# Editing an antibody against cystatin-B

The antibody in this example covers two neighbouring parts of cystatin-B, a cysteine protease inhibitor, here from cyprinoid fish. One is the acidic end of a helix with the loop that follows it. The other is a strand running into a loop that carries a tyrosine and a proline.

Target sequence: MPGGFTSVRPVTPEVTNICLKVKSDIEEKAGTNFEVYTPLSFASQVVQGTNYRVKVNVGGDACVHAMIFEALPVYGGKLTVTRVQYPKSLCDPLIRF

Starting antibody variable domains: VH: EVQLVESGGGLVQPGGSLRLSCAASGFTFSKHNIHWVRQAPGKGLEWVASINVKRGTTSYADSVKGRFTISADTSKNTAYLQMNSLRAEDTAVYYCARNNPRLPGPLFAYWGQGTLVTVSS VL: DIQMTQSPSSLSASVGDRVTITCRASQSVSSWLAWYQQKPGKAPKLLIYSASSLASGVPSRFSGSRSGTDFTLTISSLQPEDFATYYCQQVNTDNPFGATFGQGTKVEIK

Here is the predicted structure of the unmutated complex.
Amino acid sequence: MPGGFTSVRPVTPEVTNICLKVKSDIEEKAGTNFEVYTPLSFASQVVQGTNYRVKVNVGGDACVHAMIFEALPVYGGKLTVTRVQYPKSLCDPLIRF
Amino acid sequence: EVQLVESGGGLVQPGGSLRLSCAASGFTFSKHNIHWVRQAPGKGLEWVASINVKRGTTSYADSVKGRFTISADTSKNTAYLQMNSLRAEDTAVYYCARNNPRLPGPLFAYWGQGTLVTVSS
Amino acid sequence: DIQMTQSPSSLSASVGDRVTITCRASQSVSSWLAWYQQKPGKAPKLLIYSASSLASGVPSRFSGSRSGTDFTLTISSLQPEDFATYYCQQVNTDNPFGATFGQGTKVEIK
């Protein structure tokens, strides 16, 4: 059953790992290669799987915001980057796309 | 020294084609994004097209989508803009630009001198 | 797409004047804005990025600031070489290759 997104929280080790696994997919949609890639914060939404809205610092004041879908374990837990917003600033709120 | 040199501009009739070249030097061409930005006489700047040379990923302004194709040849350190089905409103100075890789986004830190394209009967 | 509205479209000023130029974004989704200077017959030159950061070699009389969707370029004491056209540029975050420019502000000698 879908719910709303949670409040924004600092990344956990699990969310950090998700961000790292999809780095190349985020770079492709952002149109650049990130030398600095530090996940900062996220919000999540339970659907048939989980949507993550993430903020990743990519150097200095610059960030990328991404939407990542994680499928349920029964479907292999596949990660899909569905949307990217770039560039964003550190102070740009992590809001709905 | 980073250099971008545009060439291939000229006079062409509506419906015609031109290919612009952007010869690059002073940097590792395959590691950068190359952009075309145009300026109609007496008017402002308009982004046209971009390519991530390493990935081959391209993007176009709606005004040129389907008519223009950006490409890159890493063996020649040159980007191209193939312009087809040209219209009078495509008349402009076409600049080639490059990002600064230490700054995010399409930030046009380096520019060529431009090449003029005139589309008229 | 994001529309950028610059004001004024032109202004006349004297050497030594404080000049301000405003750029307003149609949407409040990105804080990433750049300013460019263009002299006649020349390519544009990057002045400011990320709303307030000076590009390399740009004199300190130039500054940028942000208030909501309004971005301001200020020249604290106008010099003869500052008579030019100024463009703001915001990044379209949904098309990270692309950019949207304001229509320009021409700064002329009074």
């Amino acid at each position: 059953m879908p719910g709303g997104f949670t409040s924004v929280r600092p990344v956990t080790p699990e969310v950090t790992n998700i961000c790292l696994k999809v780095k190349s997919d985020i770079e492709e949609k952002a149109g650049t290669n990130f030398e600095v890639y530090t996940p900062l914060s996220f919000a999540s939404q339970v659907v048939q799987g989980t949507n993550y809205r993430v903020k990743v610092n990519v150097g200095g004041d610059a960030c990328v915001h991404a939407m990542i879908f994680e499928a349920l374990p029964v479907y292999g837990g596949k990660l899909t980057v569905t949307r990217v917003q770039y560039p964003k600033s550190l102070c740009d709120p992590l809001i709905r796309f | 020294e980073v250099q971008l040199v545009e060439s291939g501009g000229g006079l062409v009739q509506p419906g015609g084609s031109l290919r612009l070249s952007c010869a690059a030097s002073g940097f590792t061409f395959s590691k950068h994004n190359i952009h075309w930005v145009r300026q109609a006489p007496g008017k402002g700047l308009e982004w046209v097209a971009s390519i991530n040379v390493k990935r081959g990923t391209t993007s176009y302004a709606d005004s040129v989508k389907g008519r223009f194709t950006i490409s890159a040849d890493t063996s020649k350190n040159t980007a191209y803009l193939q312009m087809n089905s040209l219209r009078a409103e495509d008349t402009a100075v076409y600049y080639c630009a490059r990002n600064n890789p230490r700054l995010p986004g399409p930030l046009f830190a380096y520019w060529g001198q431009g090449t003029l394209v005139t589309v008229s009967s | 797409d994001i529309q950028m509205t610059q004001s004024p479209s032109s202004l006349s000023a004297s050497v030594g004047d404080r000049v301000t130029i405003t750029c307003r974004a149609s949407q409040s989704v990105s804080s990433w804005l750049a300013w460019y200077q263009q002299k006649p017959g020349k390519a544009p030159k990057l002045l400011i990025y990320s709303a307030s950061s000076l590009a390399s070699g740009v004199p300190s009389r130039f500054s940028g600031s942000r208030s909501g969707t309004d971005f301001t370029l200020t020249i604290s004491s106008l010099q003869p070489e500052d008579f030019a056209t100024y463009y703001c540029q915001q990044v379209n975050t949904d098309n990270p290759f692309g950019a949207t420019f304001g229509q320009g502000t021409k700064v002329e000698i009074k």

Nothing here is measured in a laboratory: every structure and outcome is a computed prediction. Positions are numbered sequentially along each chain.

## Heavy-chain P106G, light-chain S50T and F97T

The first candidate changes heavy-chain P to G at position 106, with light-chain S to T at 50 and F to T at 97, and scores below the starting design. Light-chain F97 originally lies against target G31, while the other two residues only graze the target. The candidate has no reliable pose, leaving the cause open.

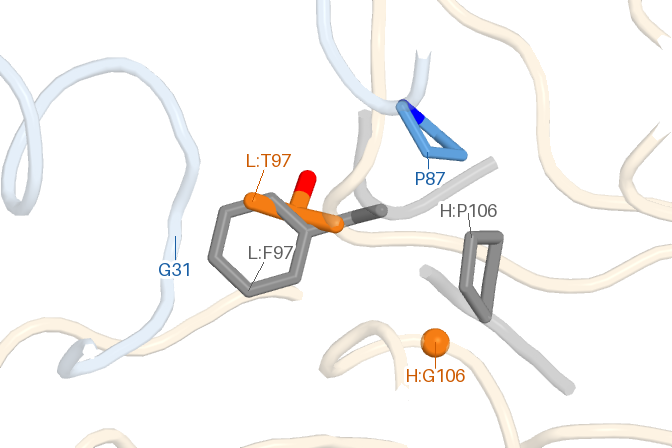
Light-chain F97T and heavy-chain P106G near target G31 and P87, with old side chains gray, new ones orange and target residues blue. Only one of the repeated predictions is pictured each time, with dashes for its possible hydrogen bonds; some don't hold up in repeat predictions, and the text doesn't count them.

## Heavy-chain N33Y, light-chain T93S

Heavy-chain N to Y at position 33, with light-chain T to S at 93, scores far above the starting design. Heavy-chain N33 makes one hydrogen bond, to the target's G31 backbone. Tyrosine reaches the target's E27 backbone instead and lays its ring over G31, T32 and N33. Light-chain position 93 loses most of its contact, so tyrosine is the likelier contributor, although neither edit is tested alone. Both are carried forward.

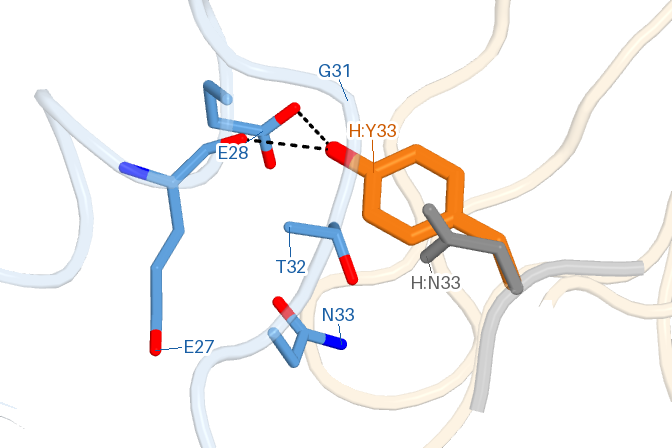
Heavy-chain N33Y beside target E27, E28 and G31 to N33, with the old binder laid onto the new pose.

## Heavy-chain R55Y, light-chain S53T and F97L

The predicted effect is positive for heavy-chain R to Y at position 55, with light-chain S to T at 53 and F to L at 97. Tyrosine gives up arginine's salt bridges to target D25 and E28, but lies along S24, E27 and E28 and hydrogen-bonds to E27. An acidic helix, it seems, need not be met with a positive charge. Light-chain L97 still covers target G31, and T53 makes no lasting contact. This becomes the best design so far.

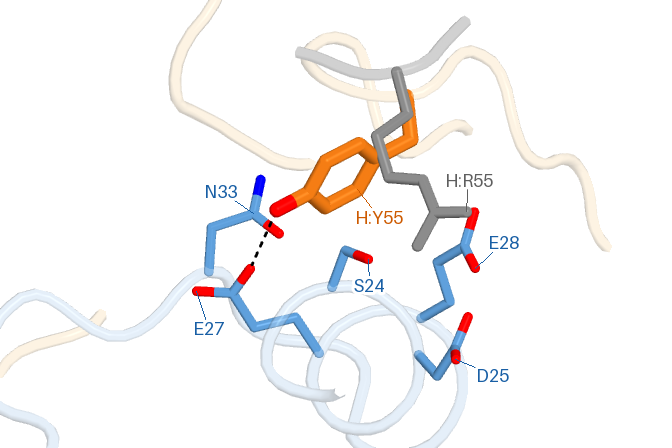
Heavy-chain R55Y beside target S24, D25, E27, E28 and N33.

## Heavy-chain Y33F and G105Y

Changing heavy-chain Y to F at position 33 and G to Y at 105 has a strongly negative predicted effect. Phenylalanine keeps the ring contacts but lacks the hydroxyl that bonds to the target's E27 and E28 backbone. Heavy-chain Y105 retains the backbone bond to target Y86 and adds contact with P87, so its contacts reveal no penalty.

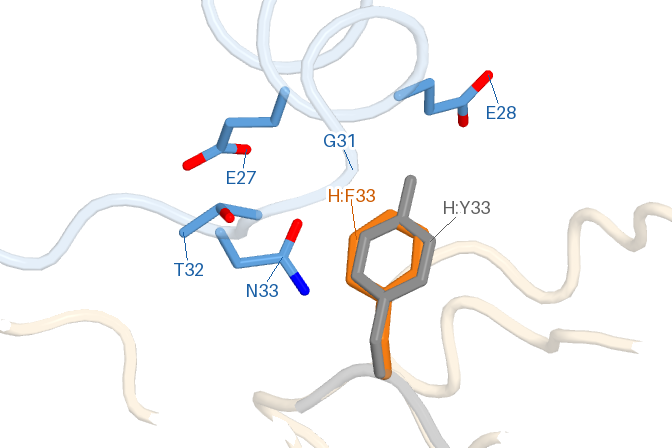
Heavy-chain Y33F beside target E27, E28 and G31 to N33.

## Heavy-chain Y33F and P101V, light-chain L97Y

This candidate combines heavy-chain Y to F at position 33 and P to V at 101 with light-chain L to Y at 97. It scores below the best design so far. Heavy-chain V101 still meets target E35, but light-chain Y97 leaves target G31. The hydroxyl's bonds from heavy-chain position 33 vanish again, suggesting that a ring alone is insufficient.

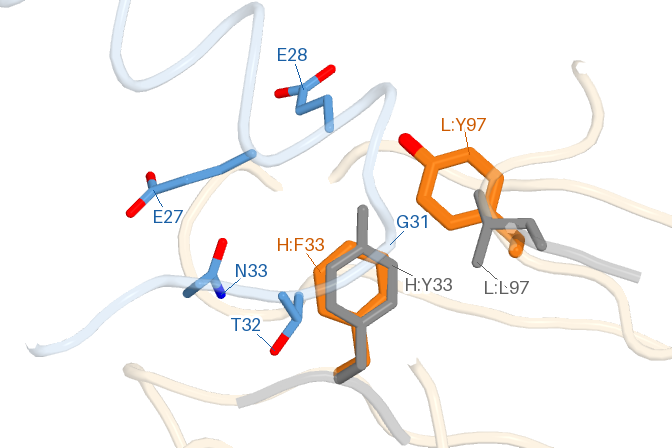
Heavy-chain Y33F and light-chain L97Y near target E27, E28 and G31 to N33.

## Heavy-chain P104F, light-chain D94V

Heavy-chain P to F at position 104, with light-chain D to V at 94, scores far below the best design so far. Valine cannot keep aspartate's salt bridge to target R83 or its hydrogen bond to Q85. Phenylalanine trades target P87 for V58, G59 and A62, and its heavy-chain neighbours L103 and G105 lose their backbone bonds to target Y86. Either edit could be responsible.

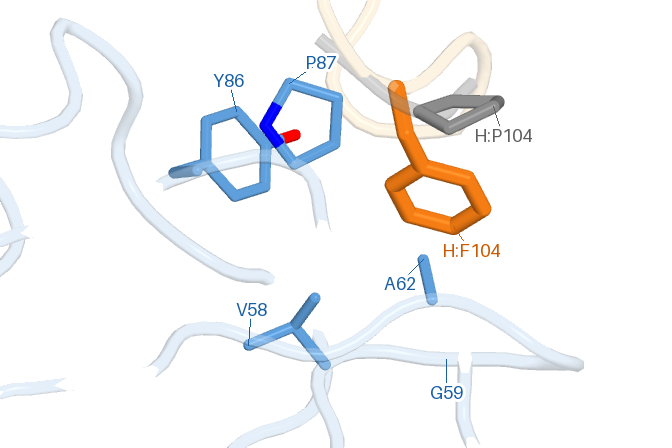
Heavy-chain P104F among target V58, G59, A62, Y86 and P87.

## Heavy-chain G105L, light-chain S93P

The predicted effect of heavy-chain G to L at position 105 and light-chain S to P at 93 is strongly negative. Proline keeps a backbone bond to target Y86 and adds packing, but loses serine's bond to the P87 backbone. Leucine touches target T32, while heavy-chain positions 103 and 105 both release target Y86. The new packing apparently cannot replace these bonds.

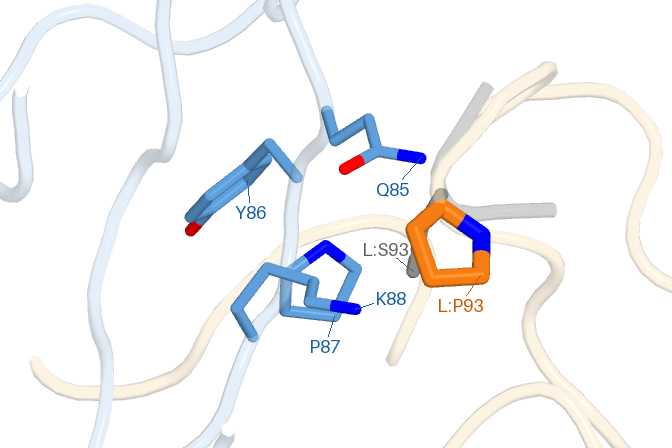
Light-chain S93P beside target Q85 to K88.

## Heavy-chain K31Y, H32N and G105Y

With heavy-chain K to Y at position 31, H to N at 32 and G to Y at 105, the candidate scores far below the best design so far. Beforehand, heavy-chain K31 and G105 bond through their backbones to target N33 and Y86 respectively, and H32 skims target N33. No dependable pose emerges to show what replaces these contacts.

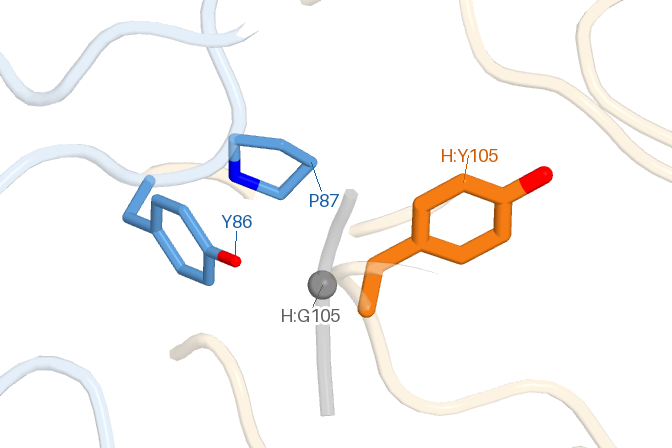
Heavy-chain G105Y near target Y86 and P87.

## Heavy-chain Y33Q, light-chain P96M

Heavy-chain Y to Q at position 33 and light-chain P to M at 96 together have a large negative predicted effect. Glutamine bonds to the target's G31 backbone but no longer reaches E27, E28 or N33. Methionine abandons proline's place against target A30 and Y86. Two ring-shaped side chains become flexible ones, and both cover less of the target.

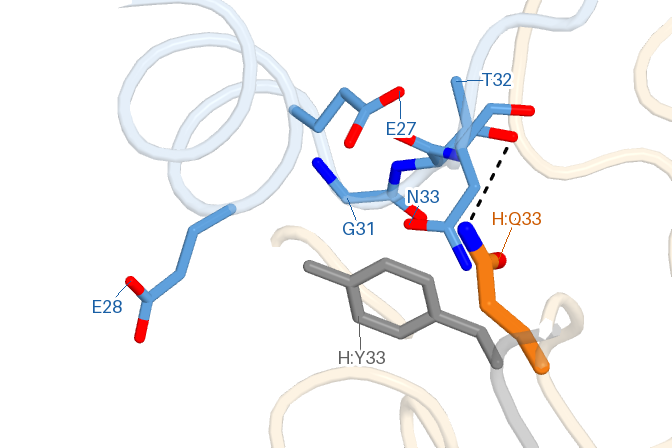
Heavy-chain Y33Q beside target E27, E28 and G31 to N33.

## Heavy-chain Y33K, light-chain W32F and S93Y

Heavy-chain Y to K at position 33, with light-chain W to F at 32 and S to Y at 93, scores far below the best design so far. The pose is uncertain. The edits remove the tyrosine that bonds to the target helix and both side chains that bond to the target's P87 backbone, which may explain the drop.

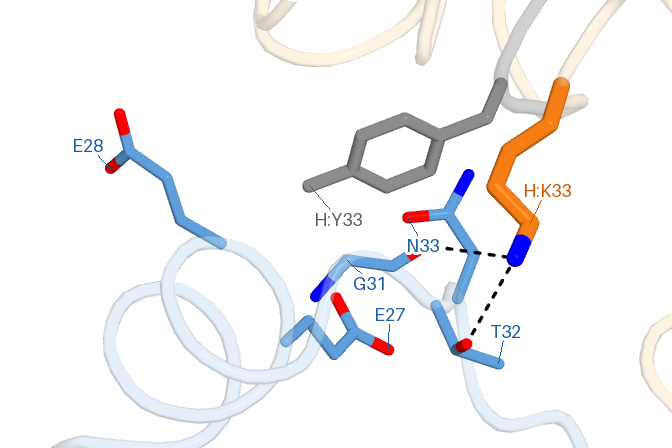
Heavy-chain Y33K near target E27, E28 and G31 to N33.

## Heavy-chain Y55N, light-chain L97N

For heavy-chain Y to N at position 55 and light-chain L to N at 97, the predicted effect is strongly negative. Both asparagines find hydrogen bonds, the first to target E28 and the second to the E28 and K29 backbone. However, the packing along the helix and on target G31 disappears. Small polar groups seem a poor exchange for that coverage.

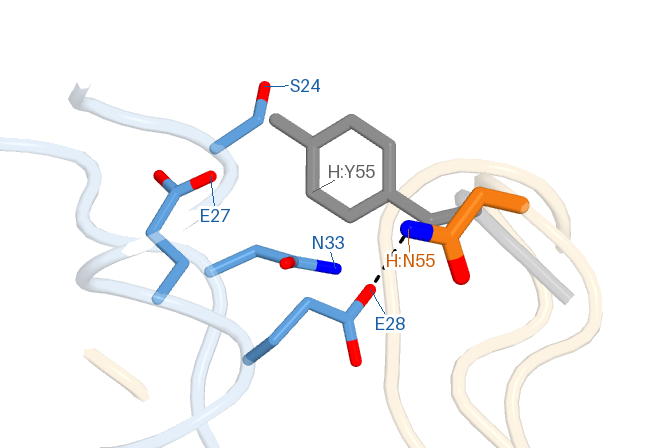
Heavy-chain Y55N beside target S24, E27, E28 and N33.

## Heavy-chain N99S, light-chain V91R and L97N

A candidate with heavy-chain N to S at position 99, plus light-chain V to R at 91 and L to N at 97, scores far below the best design so far. Heavy-chain N99 normally bonds to target T32, while light-chain V91 and L97 rest on target P87 and G31. Polar replacements may suit those two surfaces poorly, but no trustworthy pose confirms it.

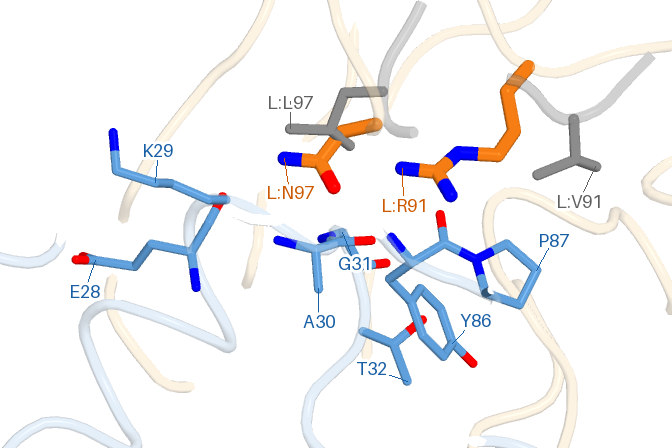
Light-chain V91R and L97N near target E28 to T32, Y86 and P87, with the variant laid onto the earlier pose.

## Heavy-chain G105L and P106G, light-chain S93T

Heavy-chain G to L at position 105 and P to G at 106, with light-chain S to T at 93, give a strongly negative predicted effect. All three original residues contact target Y86, so the edits may disturb its surroundings from both chains at once. The pose is too uncertain to tell.

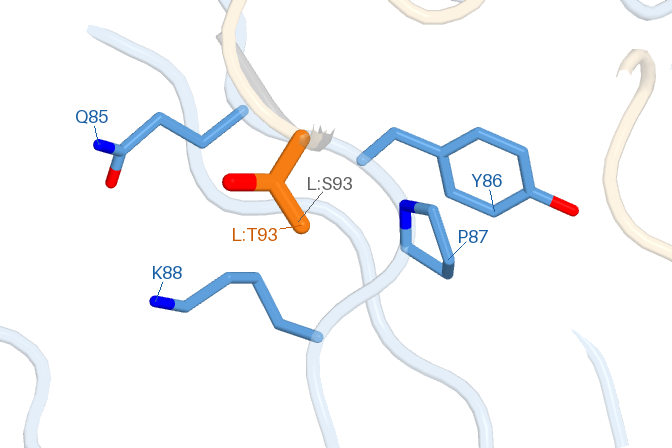
Light-chain S93T near target Q85 to K88.

## Heavy-chain P104K, light-chain L97F

Changing heavy-chain P to K at position 104 and light-chain L to F at 97 scores far below the best design so far. Phenylalanine still covers target G31. Lysine gains a salt bridge to target D61 but leaves P87. Elsewhere, heavy-chain Y33 and light-chain S93 lose bonds to the target backbone, perhaps because the antibody sits differently.

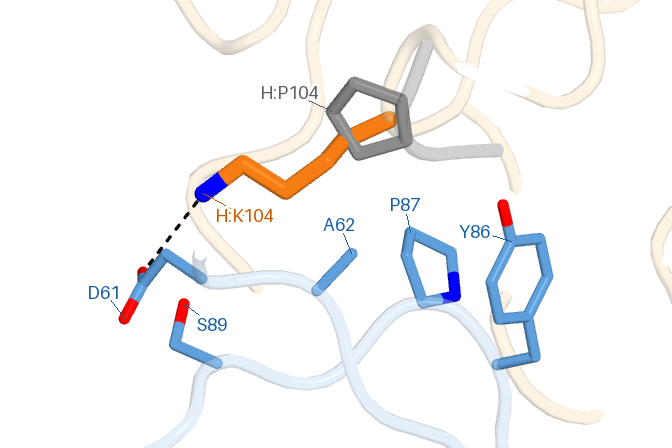
Heavy-chain P104K among target D61, A62, Y86, P87 and S89.

## Heavy-chain H32Y and P106I

Heavy-chain H to Y at position 32 and P to I at 106 score above the best design so far. Histidine only brushes target N33, whereas the longer tyrosine hydrogen-bonds to E35. Isoleucine exchanges proline's contact with target Y86 for G31 and T32, a patch where nonpolar bulk can lie close. Either may help, and both are carried forward.

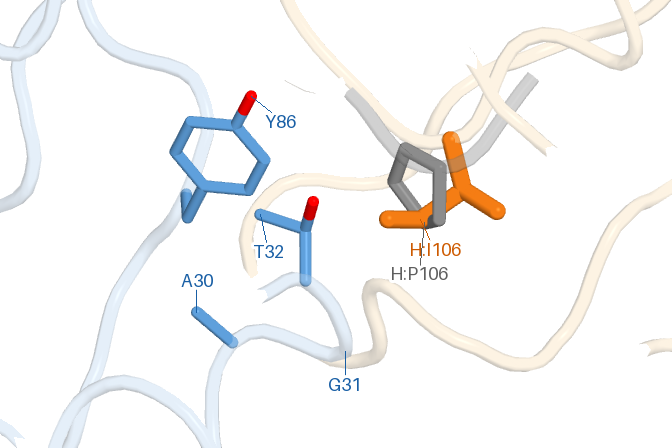
Heavy-chain P106I beside target A30, G31, T32 and Y86.

## Heavy-chain P104N, light-chain P96N

The predicted effect is strongly negative for P to N at both heavy-chain position 104 and light-chain position 96. The first proline now makes only glancing contact, while the second rests on target A30 and Y86. No reliable pose results. Because proline restricts the backbone, the loss may involve loop shape as well as packing.

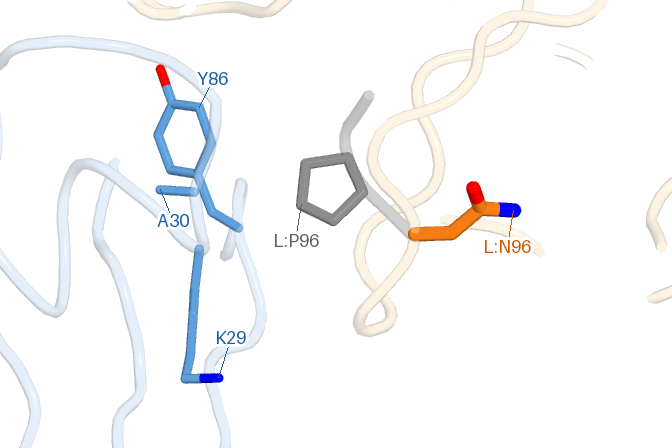
Light-chain P96N near target K29, A30 and Y86, with the variant laid onto the earlier pose.

## Heavy-chain P101S and G105Q, light-chain P96K

Heavy-chain P to S at position 101 and G to Q at 105, with light-chain P to K at 96, score far below the best design so far. The original residues meet target E35, Y86 and A30. Replacing two prolines and a glycine could reshape both loops, though the uncertain pose leaves this unproven.

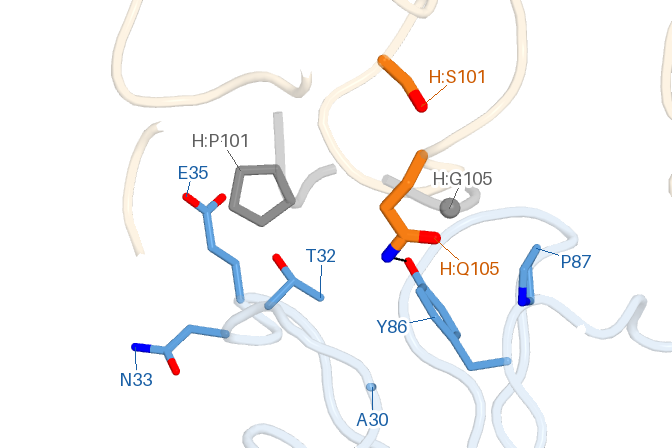
Heavy-chain G105Q and P101S near target A30, T32, N33, E35, Y86 and P87.

## Heavy-chain G105R and I106F

Heavy-chain G to R at position 105 and I to F at 106 have a large negative predicted effect, with no dependable pose. Both add bulk where the loop bonds to target Y86 and covers G31 and T32. Every candidate replacing this glycine fares much worse, suggesting a need for its small size or backbone freedom, although it never changes alone.

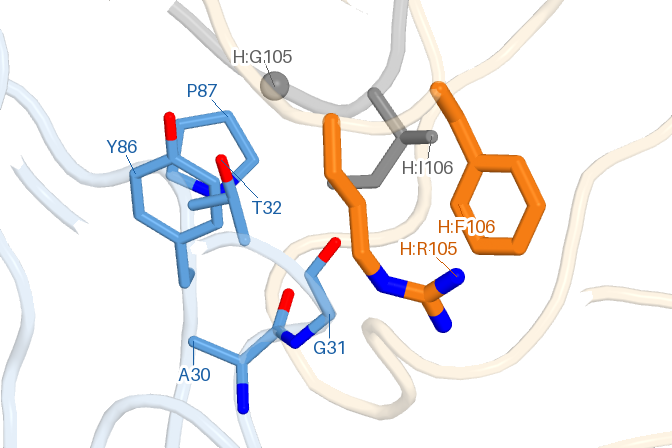
Heavy-chain G105R and I106F near target A30 to T32, Y86 and P87, with the variant laid onto the earlier pose.

## What the target wants

The best design overall carries heavy-chain H32Y, N33Y, R55Y and P106I with light-chain S53T, T93S and F97L. It scores far above the start, with a confidently predicted interface.

Final sequence: VH: EVQLVESGGGLVQPGGSLRLSCAASGFTFSKYYIHWVRQAPGKGLEWVASINVKYGTTSYADSVKGRFTISADTSKNTAYLQMNSLRAEDTAVYYCARNNPRLPGILFAYWGQGTLVTVSS VL: DIQMTQSPSSLSASVGDRVTITCRASQSVSSWLAWYQQKPGKAPKLLIYSASTLASGVPSRFSGSRSGTDFTLTISSLQPEDFATYYCQQVNSDNPLGATFGQGTKVEIK

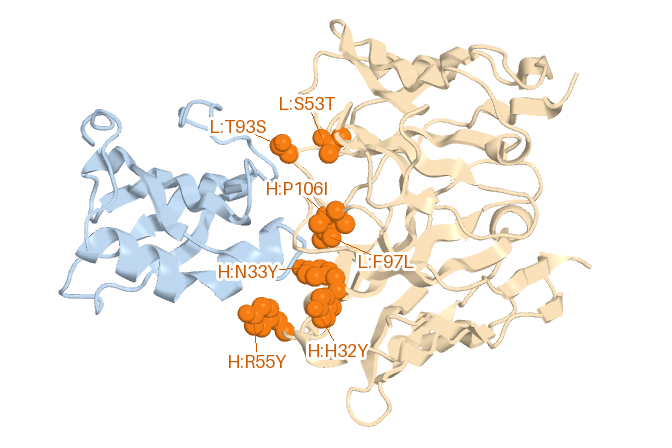
The final complex, with the target pale blue, the binder pale orange and side chains that differ from the start as orange spheres.

Along the target's helix and following loop, the predictions favor side chains that both pack and hydrogen-bond. Heavy-chain Y33 covers target G31 to N33 while bonding to the helix backbone, and heavy-chain Y55 lies along S24, E27 and E28. Heavy-chain Y32 and R102 give target E35 polar partners. Nonpolar heavy-chain I106 and light-chain L97 cover target G31.

Around target Y86 and P87, they favor preserving the backbone bonds from heavy-chain L103 and G105, the hydrogen bonds from light-chain W32 and S93, and the packing of light-chain V91 and P96. Light-chain D94 supplies the negative charge for target R83.

Since every candidate combines edits, these preferences remain inferences. The predictions argue against replacing heavy-chain Y33, G105 or P104 or light-chain P96, and against trading close packing for an isolated hydrogen bond or salt bridge.